The target is the molybdopterin synthase catalytic subunit from a Leptospiraceae bacterium.

Target sequence: MKPFETAVKNPTIYARISDQALDSGELDRFCADDDRSGGQVLFRGVVRGSADGRAVARLEYEVHEAIAVNTMRTILQEVAASSALHFAGAIHRGGVVLPGQPAVLVLTAARHRRAAYQANEAIIHRIKHEAPIWKKEVFVDGTHRWGHNCEH

Starting nanobody binder, numbered sequentially along the chain: QVQLQESGGGLVQAGGSLRLSCAKSGRGFSISLMGWFRQAPGKEREFVAAIIWSNGNTNYADSVKGRFTILRDKGMNTAYLQMNSLEPEDTAVYYCAAKVRYRDSSAGAEFWGQGTQVTVSS

In silico complex, binder last:
């Protein structure tokens, strides 16, 4: 890879918090008929039915929508610039999310797949660690704990 | 384990100032985000402010912009909330929250403090 291969001017950035079930079509539309992007990567973070051997009843996300969107937009903008993305988008659930439901979607589009993959991983990593989105895990036995992130 | 210790709460007259502190302890952890939430009696907990540890970027709830400032001291693993021009509506228990990463890992966890009372008299 050449160290000065050009950055993409004005990448498209999309960020949203949703109280409704997530739909990848909301992101896919930004890449429709895009003949510049040979690599498009969608990450879907799905709520698992167990955590550390304990049955999960639900996740409850504590989110301030405007602040979370602004933080996610900043992350997306910074990664898109450094990775020459044509598109970077993320949608995160707020509120209650059940096992089997997606909690987050991240779509990246770039000229080639390597950049799209690497950027996608960087985006989700930064969202999990930097966005003011707190996850409460509520277990079937009635107990709860605040967020515990394994490497994803 | 990580522990968060809040301090600095108390009683103050309207128009006054307080500074809250939140110190993180625990070996093998690095802070990625620190913030404050508050909960008034009979209300749901609400976001107040947060600071991204690596770059210092801040976010504030609209209700506190211009009056509250969140600051960090990376050397002390401590975040501060400077609260100026306090109003009776700011009366609440203030909770520190942190996202941390385990050393040499992308795995992380979220922690909350026990809370500190702020009371603003009219």
């Amino acid at each position: 890879m050449k160290p000065f291969e050009t950055a993409v001017k004005n990448p498209t950035i999309y960020a949203r918090i949703s109280d409704q079930a997530l739909d990848s079509g909301e992101l896919d539309r930004f890449c429709a008929d895009d003949d510049r992007s040979g690599g498009q990567v969608l990450f879907r973070g799905v709520v698992r039915g167990s955590a550390d051997g304990r049955a999960v009843a639900r996740l409850e996300y504590e989110v301030h929508e405007a602040i979370a969107v602004n933080t996610m937009r900043t992350i997306l903008q910074e990664v898109a610039a450094s990775s020459a993305l044509h598109f970077a988008g993320a949608i995160h659930r707020g509120g209650v999310v059940l096992p089997g439901q997606p909690a987050v979607l991240v779509l990246t589009a770039a000229r080639h797949r390597r950049a799209a993959y690497q950027a996608n991983e960087a985006i989700i990593h930064r969202i999990k660690h930097e966005a003011p989105i707190w996850k409460k895990e509520v277990f079937v036995d009635g107990t709860h704990r605040w967020g515990h992130n394994c490497e994803h | 384990q990580v522990q968060l210790q809040e301090s600095g709460g108390g009683l103050v007259q309207a128009g006054g100032s307080l500074r809250l502190s939140c110190a993180k302890s625990g070996r093998g952890f690095s802070i990625s985000l620190m913030g404050w939430f508050r909960q008034a009696p009979g209300k749901e907990r609400e976001f107040v402010a947060a600071i991204i540890w690596s770059n210092g970027n801040t976010n504030y709830a609209d209700s506190v912009k211009g009056r509250f400032t969140i600051l960090r001291d990376k050397g002390m693993n401590t975040a501060y909330l400077q609260m100026n021009s306090l109003e009776p509506e700011d009366t609440a228990v203030y909770y520190c929250a942190a996202k941390v990463r385990y050393r040499d890992s992308s795995a992380g966890a979220e922690f909350w403090g026990q809370g500190t009372q702020v009371t603003v008299s009219s």

Nothing here was measured: all structures and binding outcomes are computational predictions.

Would one expect I52→V + A107→G to bind less well than the starting design? No, comparable binding is predicted, so the start remains the template, the best design so far on which each round builds. In the binder's CDR2, valine rests against target E130 just as isoleucine does. In CDR3, glycine gives up alanine's contact with target C150, while binder Y102 gains a hydrogen bond to target H148. These small changes may offset one another.

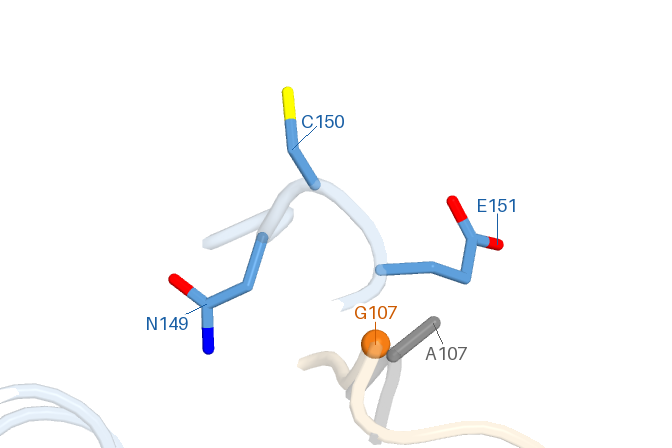
A107→G near target N149, C150 and E151, with the old side chain gray, the new one orange and target residues blue. The close-ups each come from a single predicted structure, whose polar contacts are dashed; the text follows the consensus of the predictions, so the two can differ.

Is L33→V + A109→G beneficial, detrimental or neutral? It is predicted to be beneficial, and becomes the template. In CDR1, the shorter, branched valine keeps leucine's contacts with target E130 and W134 and adds P132, a suitable nonpolar partner. CDR3 position 109 only grazes the target before and after. The binder also shifts, losing the salt bridge from its R45 to target E62. Smaller residues may let it settle more snugly, though neither mutation is tested alone.

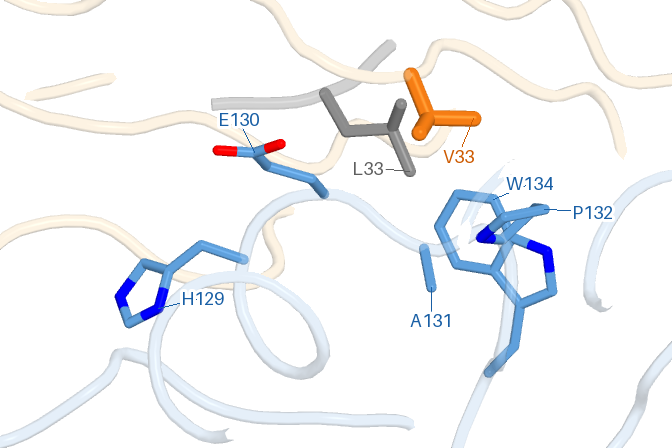
L33→V beside target E130, P132 and W134.

How would binding shift if the template took on T58→A + S106→T? It is predicted to strengthen, and both mutations carry forward. CDR3 residue 106 keeps its backbone hydrogen bond to target H129, but as threonine it also lies against A122, H125 and R126 on a target helix and hydrogen-bonds to H125. An added methyl group beside a retained hydroxyl plausibly suits this partly polar surface. CDR2 position 58 still only brushes target I67, leaving its contribution unclear.

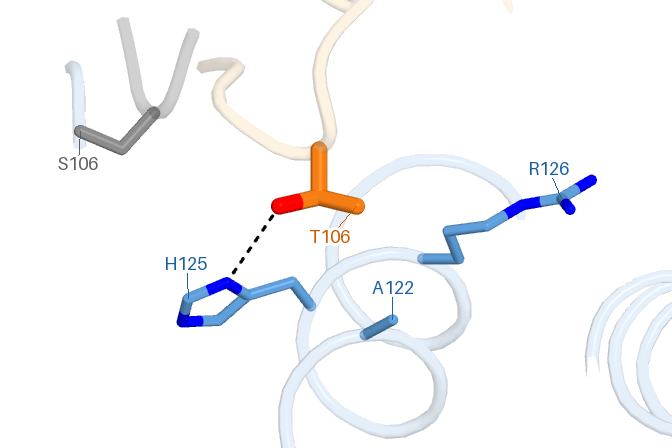
S106→T with target A122, H125 and R126, the old binder overlaid on the new pose.

What does A97→W + A107→E do to recognition of the target? Predicted recognition suffers greatly, and the template stays. Of these CDR3 alanines, A97 sits against target W134, while A107 skims target H129 and H152. The variant cannot be placed reliably, so its contacts are unknown. A bulky indole at 97 may crowd W134, but the new charge at 107 could also be responsible.

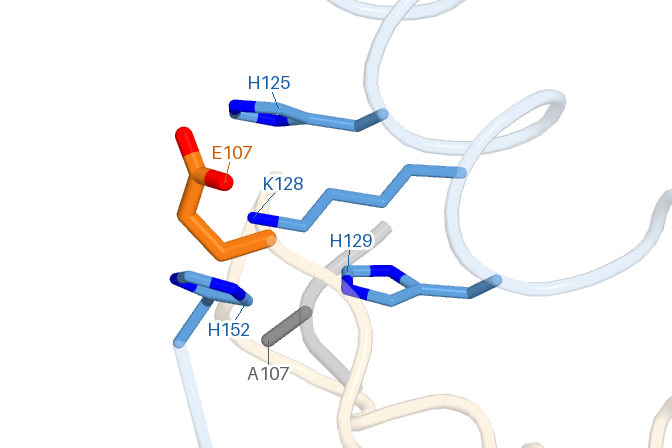
A107→E overlaid on the earlier design's pose, near target H125, K128, H129 and H152.

Should V33→Q + A97→L be expected to weaken binding? Yes, much weaker binding is predicted, and the pair is dropped. In the template, both binder residues touch target W134, and V33 also meets target E130 and P132. Again no dependable arrangement emerges for the variant. A polar amide and a larger aliphatic group may fit poorly where small nonpolar side chains meet the target's tryptophan.

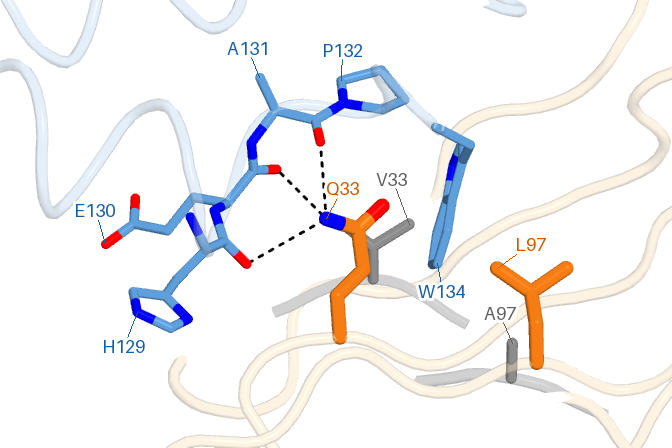
V33→Q + A97→L with target E130, P132 and W134.

Does A58→V + R101→Q help, hurt or make no difference? It hurts predicted binding badly, so the template is unchanged. CDR3 R101 lies along target R126 and E130 and forms a salt bridge with the latter. Neutral glutamine touches target H129 instead, escaping the like charge of R126 but forfeiting the bridge. Binder R45 also loses its backbone hydrogen bond to target W146. The missing charge is a plausible cause, yet V58 cannot be cleared merely because it hardly reaches target I67.

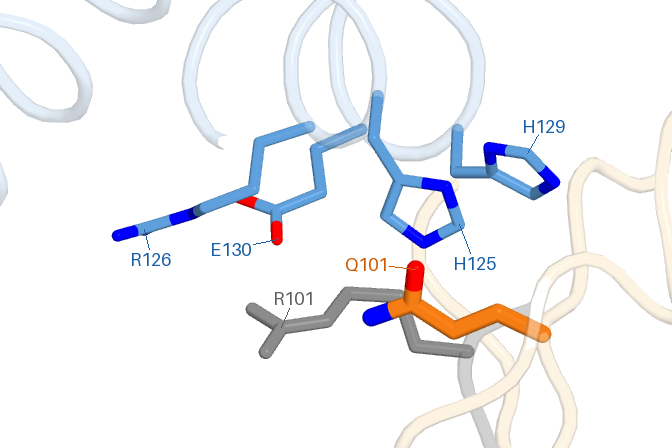
R101→Q among target H125, R126, H129 and E130.

Which way would binding move with I52→V + D104→G? It is predicted to strengthen, and this variant becomes the template. In CDR2, valine keeps isoleucine's contact with target P132 and gives up I67. CDR3 position 104 has no persistent target contact in either form, so the contacts do not explain the gain. Since I52→V was part of a neutral pair earlier, removing the aspartate's charge or freeing the loop may matter, although the template has changed since then.

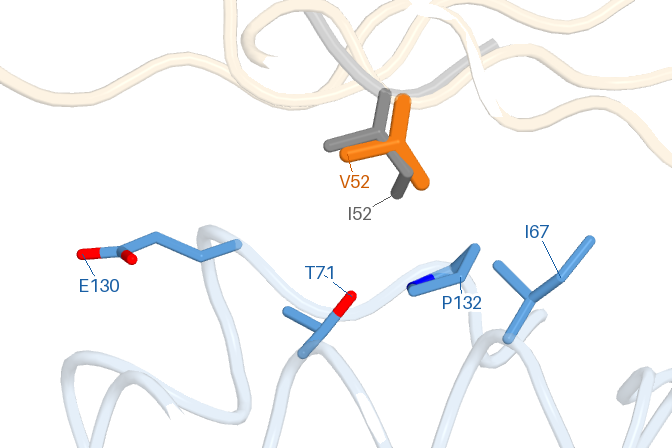
I52→V near target I67, T71, E130 and P132.

How well does the binder recognise its target after N59→G + G109→D? Recognition is predicted to suffer, and neither mutation is kept. In CDR2, glycine largely abandons asparagine's packing against target H64 and I67. In CDR3, aspartate reaches target K128 and H129, where glycine made little contact. Despite that addition, binder framework residues F37 and R45 lose interactions with target W146, suggesting that the new contacts come at the expense of the fit elsewhere.

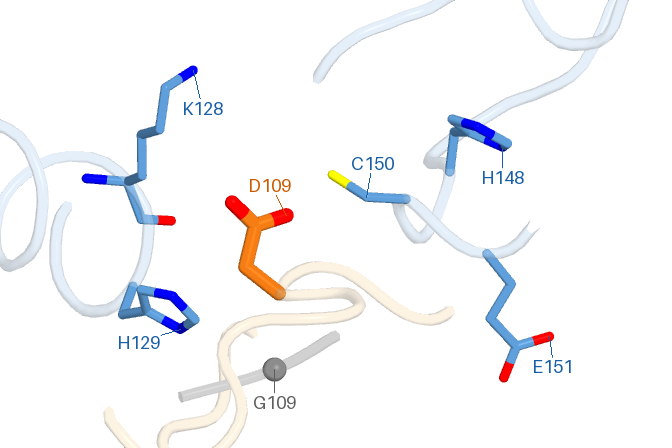
G109→D with target K128, H129 and C150.

Would one expect poorer binding from G35→Y + A107→N? Yes, weaker binding is predicted, and the template holds. Both original residues make only glancing contact. Tyrosine in CDR1 now presses on target W134 and hydrogen-bonds to the I133 backbone, while asparagine in CDR3 bonds to target H129. However, binder V33, F47 and A50 all lose their packing with W134. The large ring may displace the residues that already surround it.

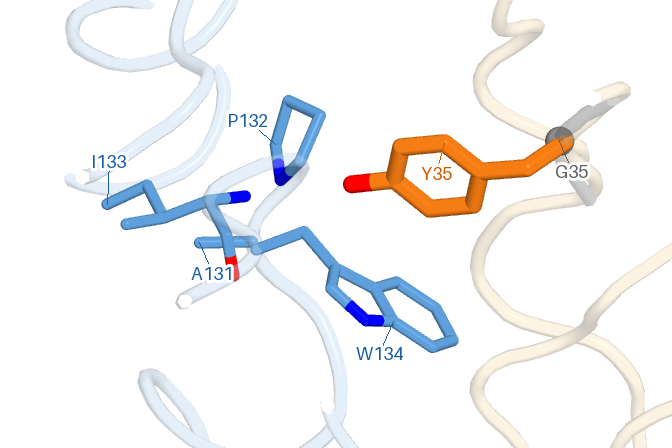
G35→Y beside target P132, I133 and W134.

Is G35→L + G108→R best called beneficial, detrimental or neutral? Strongly detrimental is the prediction, and the pair is discarded. In the template, G35 lies just within reach of target W134, and G108 in CDR3 makes a backbone-to-backbone hydrogen bond with target H152. The variant has no trustworthy placement from which to read new contacts. Both glycines may occupy spots with little room for a side chain.

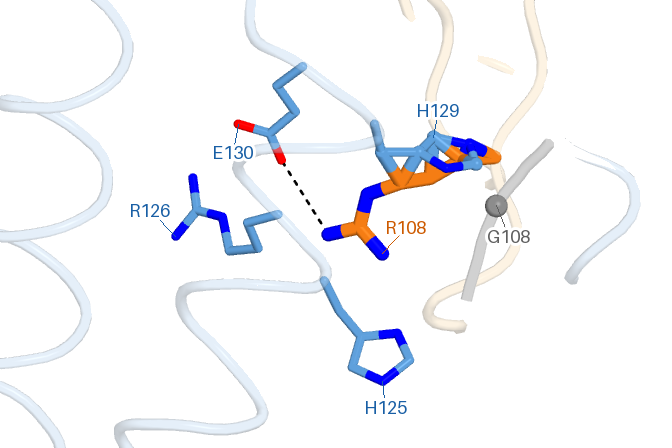
G108→R with target H125, R126, H129 and E130.

How would binding respond to V33→A + N57→D? It is expected to weaken, so the template remains. Alanine only grazes target P132 and W134, which valine packs against, and neighbouring binder S32 loses its hydrogen bond to the target H129 backbone. CDR2 residue 57 touches target I67 either way. Alanine may be too short to fill its site, though a new charge beside nonpolar I67 could also carry a cost.

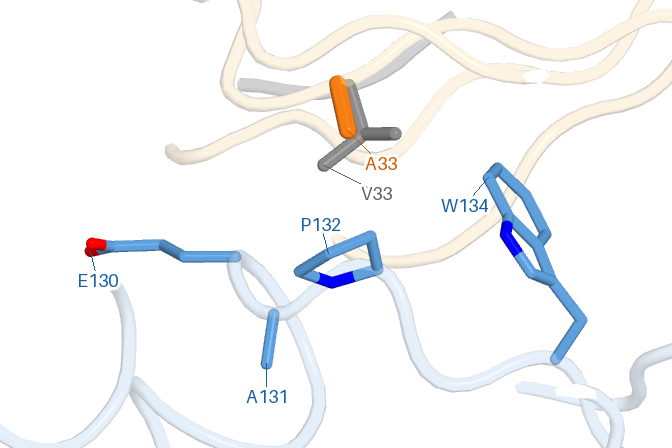
V33→A next to target E130, A131, P132 and W134.

What is the effect of A50→E + K99→R on recognition? Modelled recognition falls sharply, and neither mutation carries forward. CDR3 K99 hydrogen-bonds to the target backbone at K128, A131 and I133; arginine keeps the K128 and A131 bonds but misses I133. Lysine's compact charged tip may fit this cluster of carbonyls better than a flat guanidinium does. In CDR2, E50 replaces alanine's packing against target W134 with a hydrogen bond, which may not repay the cost of burying a charge.

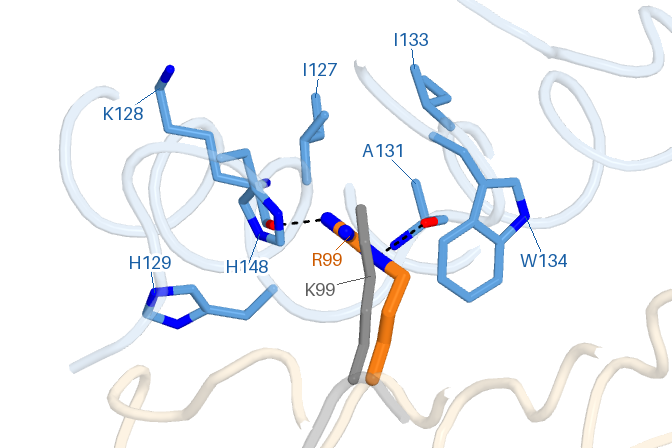
K99→R with target K128, H129, A131, I133 and W134.

Is A58→I + F111→S expected to bind less well than the template? Yes, far weaker binding is predicted, and the variant is set aside. Serine removes the CDR3 aromatic ring that rests on target N149 and E151, and finds no lasting contact of its own. Isoleucine at 58, like alanine, scarcely touches target I67. Yet its CDR2 neighbours A50 and V52 come away from target W134 and P132, respectively, so bulk at 58 might act indirectly.

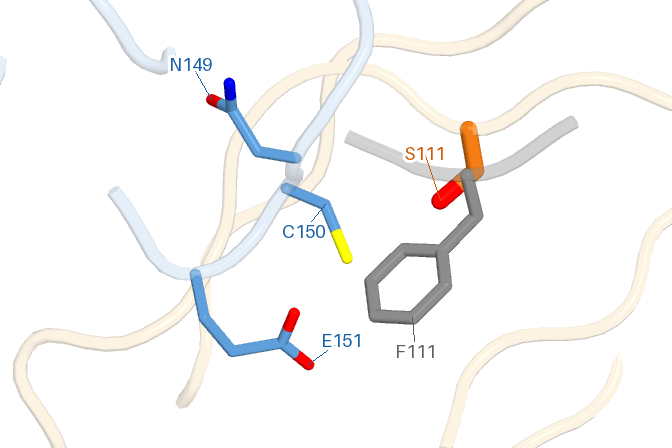
F111→S, made alongside A58→I, near target N149, C150 and E151.

Does F29→R + F111→S count as a gain, a loss or neither? Neither: predicted binding is about the same, and the template is retained. CDR1 F29 loses its contact with target E151, and position 111 again lets go of the target. Binder R101 trades its salt bridge with target E130 for one with E78. Both rings seem dispensable, which points to A58→I as the likelier problem in the previous round, unless R29 compensates here.

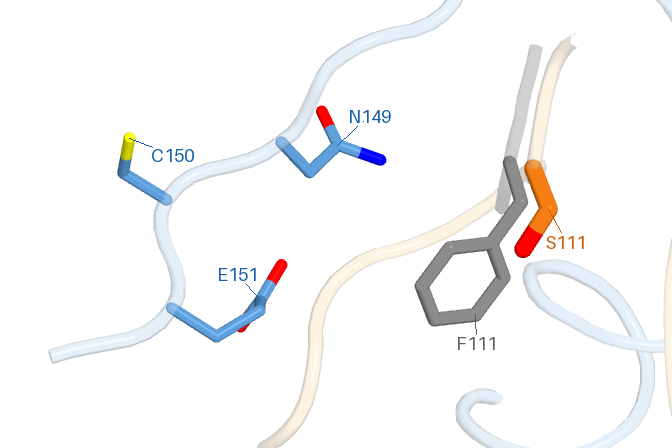
F111→S, made alongside F29→R, near target N149, C150 and E151.

What would happen to binding with A97→T + G109→N? It is predicted to weaken greatly, leaving the template in place. Threonine still touches target W134, and asparagine adds packing against target H129 and a hydrogen bond to the K128 backbone. Meanwhile, binder E44, R45 and F47 lose interactions with target H144, W146 and W134, respectively. Similar framework losses accompany G109→D, suggesting that a side chain at 109 disturbs the seating, though threonine's extra bulk may contribute.

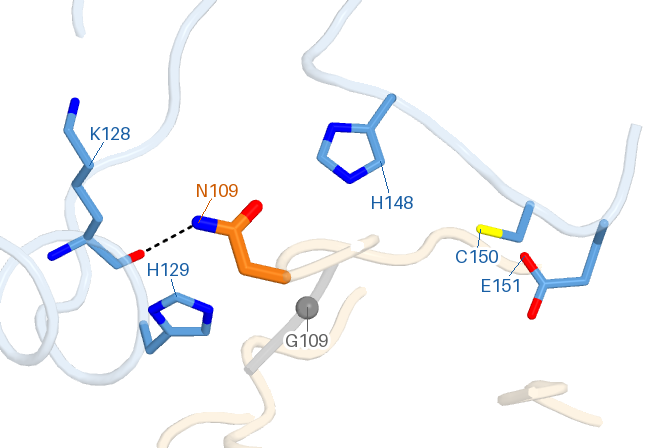
G109→N beside target K128, H129 and C150.

How does R101→Y + G108→D affect recognition? Computed recognition is much poorer, and the pair is rejected. Tyrosine still lies against target E130 but cannot form arginine's salt bridge. Aspartate at 108 loses glycine's backbone hydrogen bond to target H152. Binder T106 also loses its bond to target H125 and its packing with A122 and R126, so either mutation may unsettle the wider CDR3 loop.

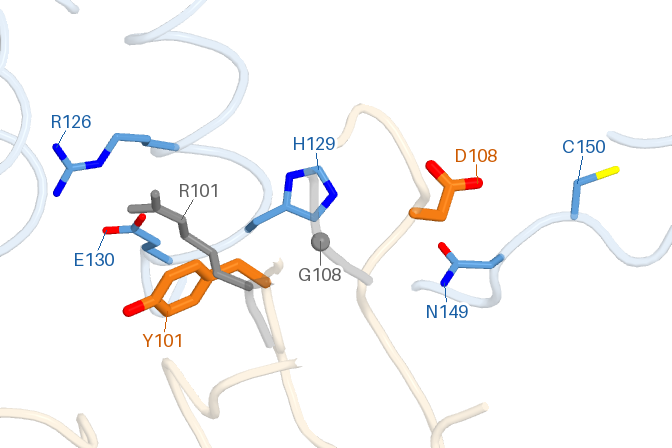
R101→Y + G108→D with target R126, H129, E130, N149 and C150.

Would one expect V33→H + N59→Y to reduce binding? Yes, weaker binding is predicted, and the template stands. Histidine keeps valine's contact with target P132 and hydrogen-bonds to target T71 and the E130 backbone, but leaves W134. Tyrosine retains the contacts with target H64 and I67 and adds a hydrogen bond to W134. Binder F47 and A50 lose their packing with that tryptophan, and the added polar bonds apparently fail to compensate.

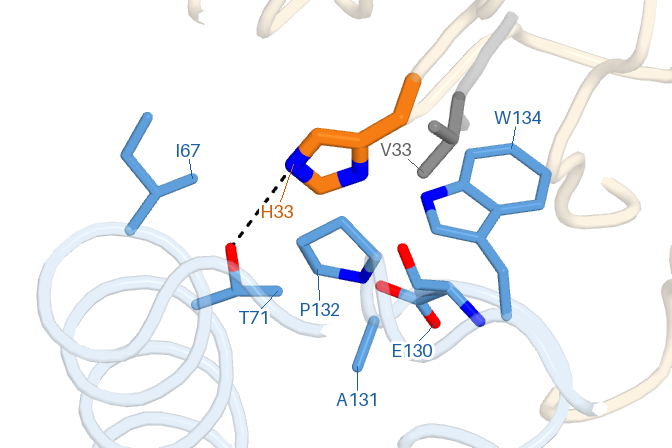
V33→H among target T71, E130, P132 and W134.

The best design overall carries L33→V + I52→V + T58→A + D104→G + S106→T + A109→G. It is predicted to bind far better than the start, with a confidently modelled interface.

Final sequence: QVQLQESGGGLVQAGGSLRLSCAKSGRGFSISVMGWFRQAPGKEREFVAAIVWSNGNANYADSVKGRFTILRDKGMNTAYLQMNSLEPEDTAVYYCAAKVRYRGSTAGGEFWGQGTQVTVSS

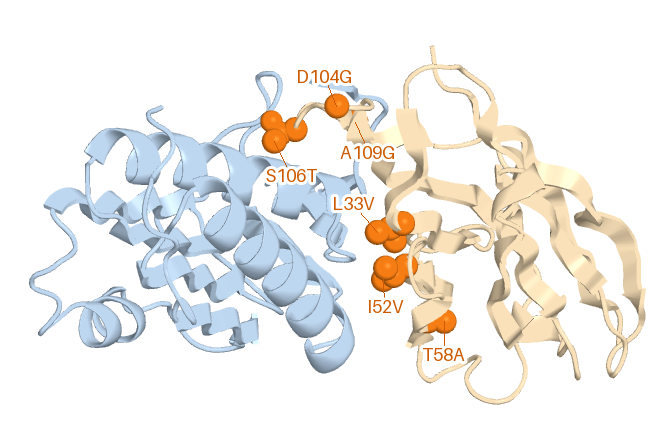
The final complex, with the target pale blue, the binder pale orange and side chains that differ from the start as orange spheres.

The predictions favor a binder that surrounds target W134 with nonpolar side chains: compact V33, A50 and A97 and aromatic F37 and F47, with V52 against nearby target P132. Binder F37, R45 and W112 hold target W146, while binder N57 and N59 cover target I67. In CDR3, the predictions favor lysine at 99 for the target's backbone carbonyls, arginine at 101 for an acidic partner, and threonine at 106 against the target helix bearing H125.

Because mutations come in pairs, these individual preferences are inferences. The predictions lean toward glycine at binder positions 35, 104, 108 and 109 and alanine at 58. They disfavor added bulk or charge around target W134, and new hydrogen bonds gained at the expense of the packing there.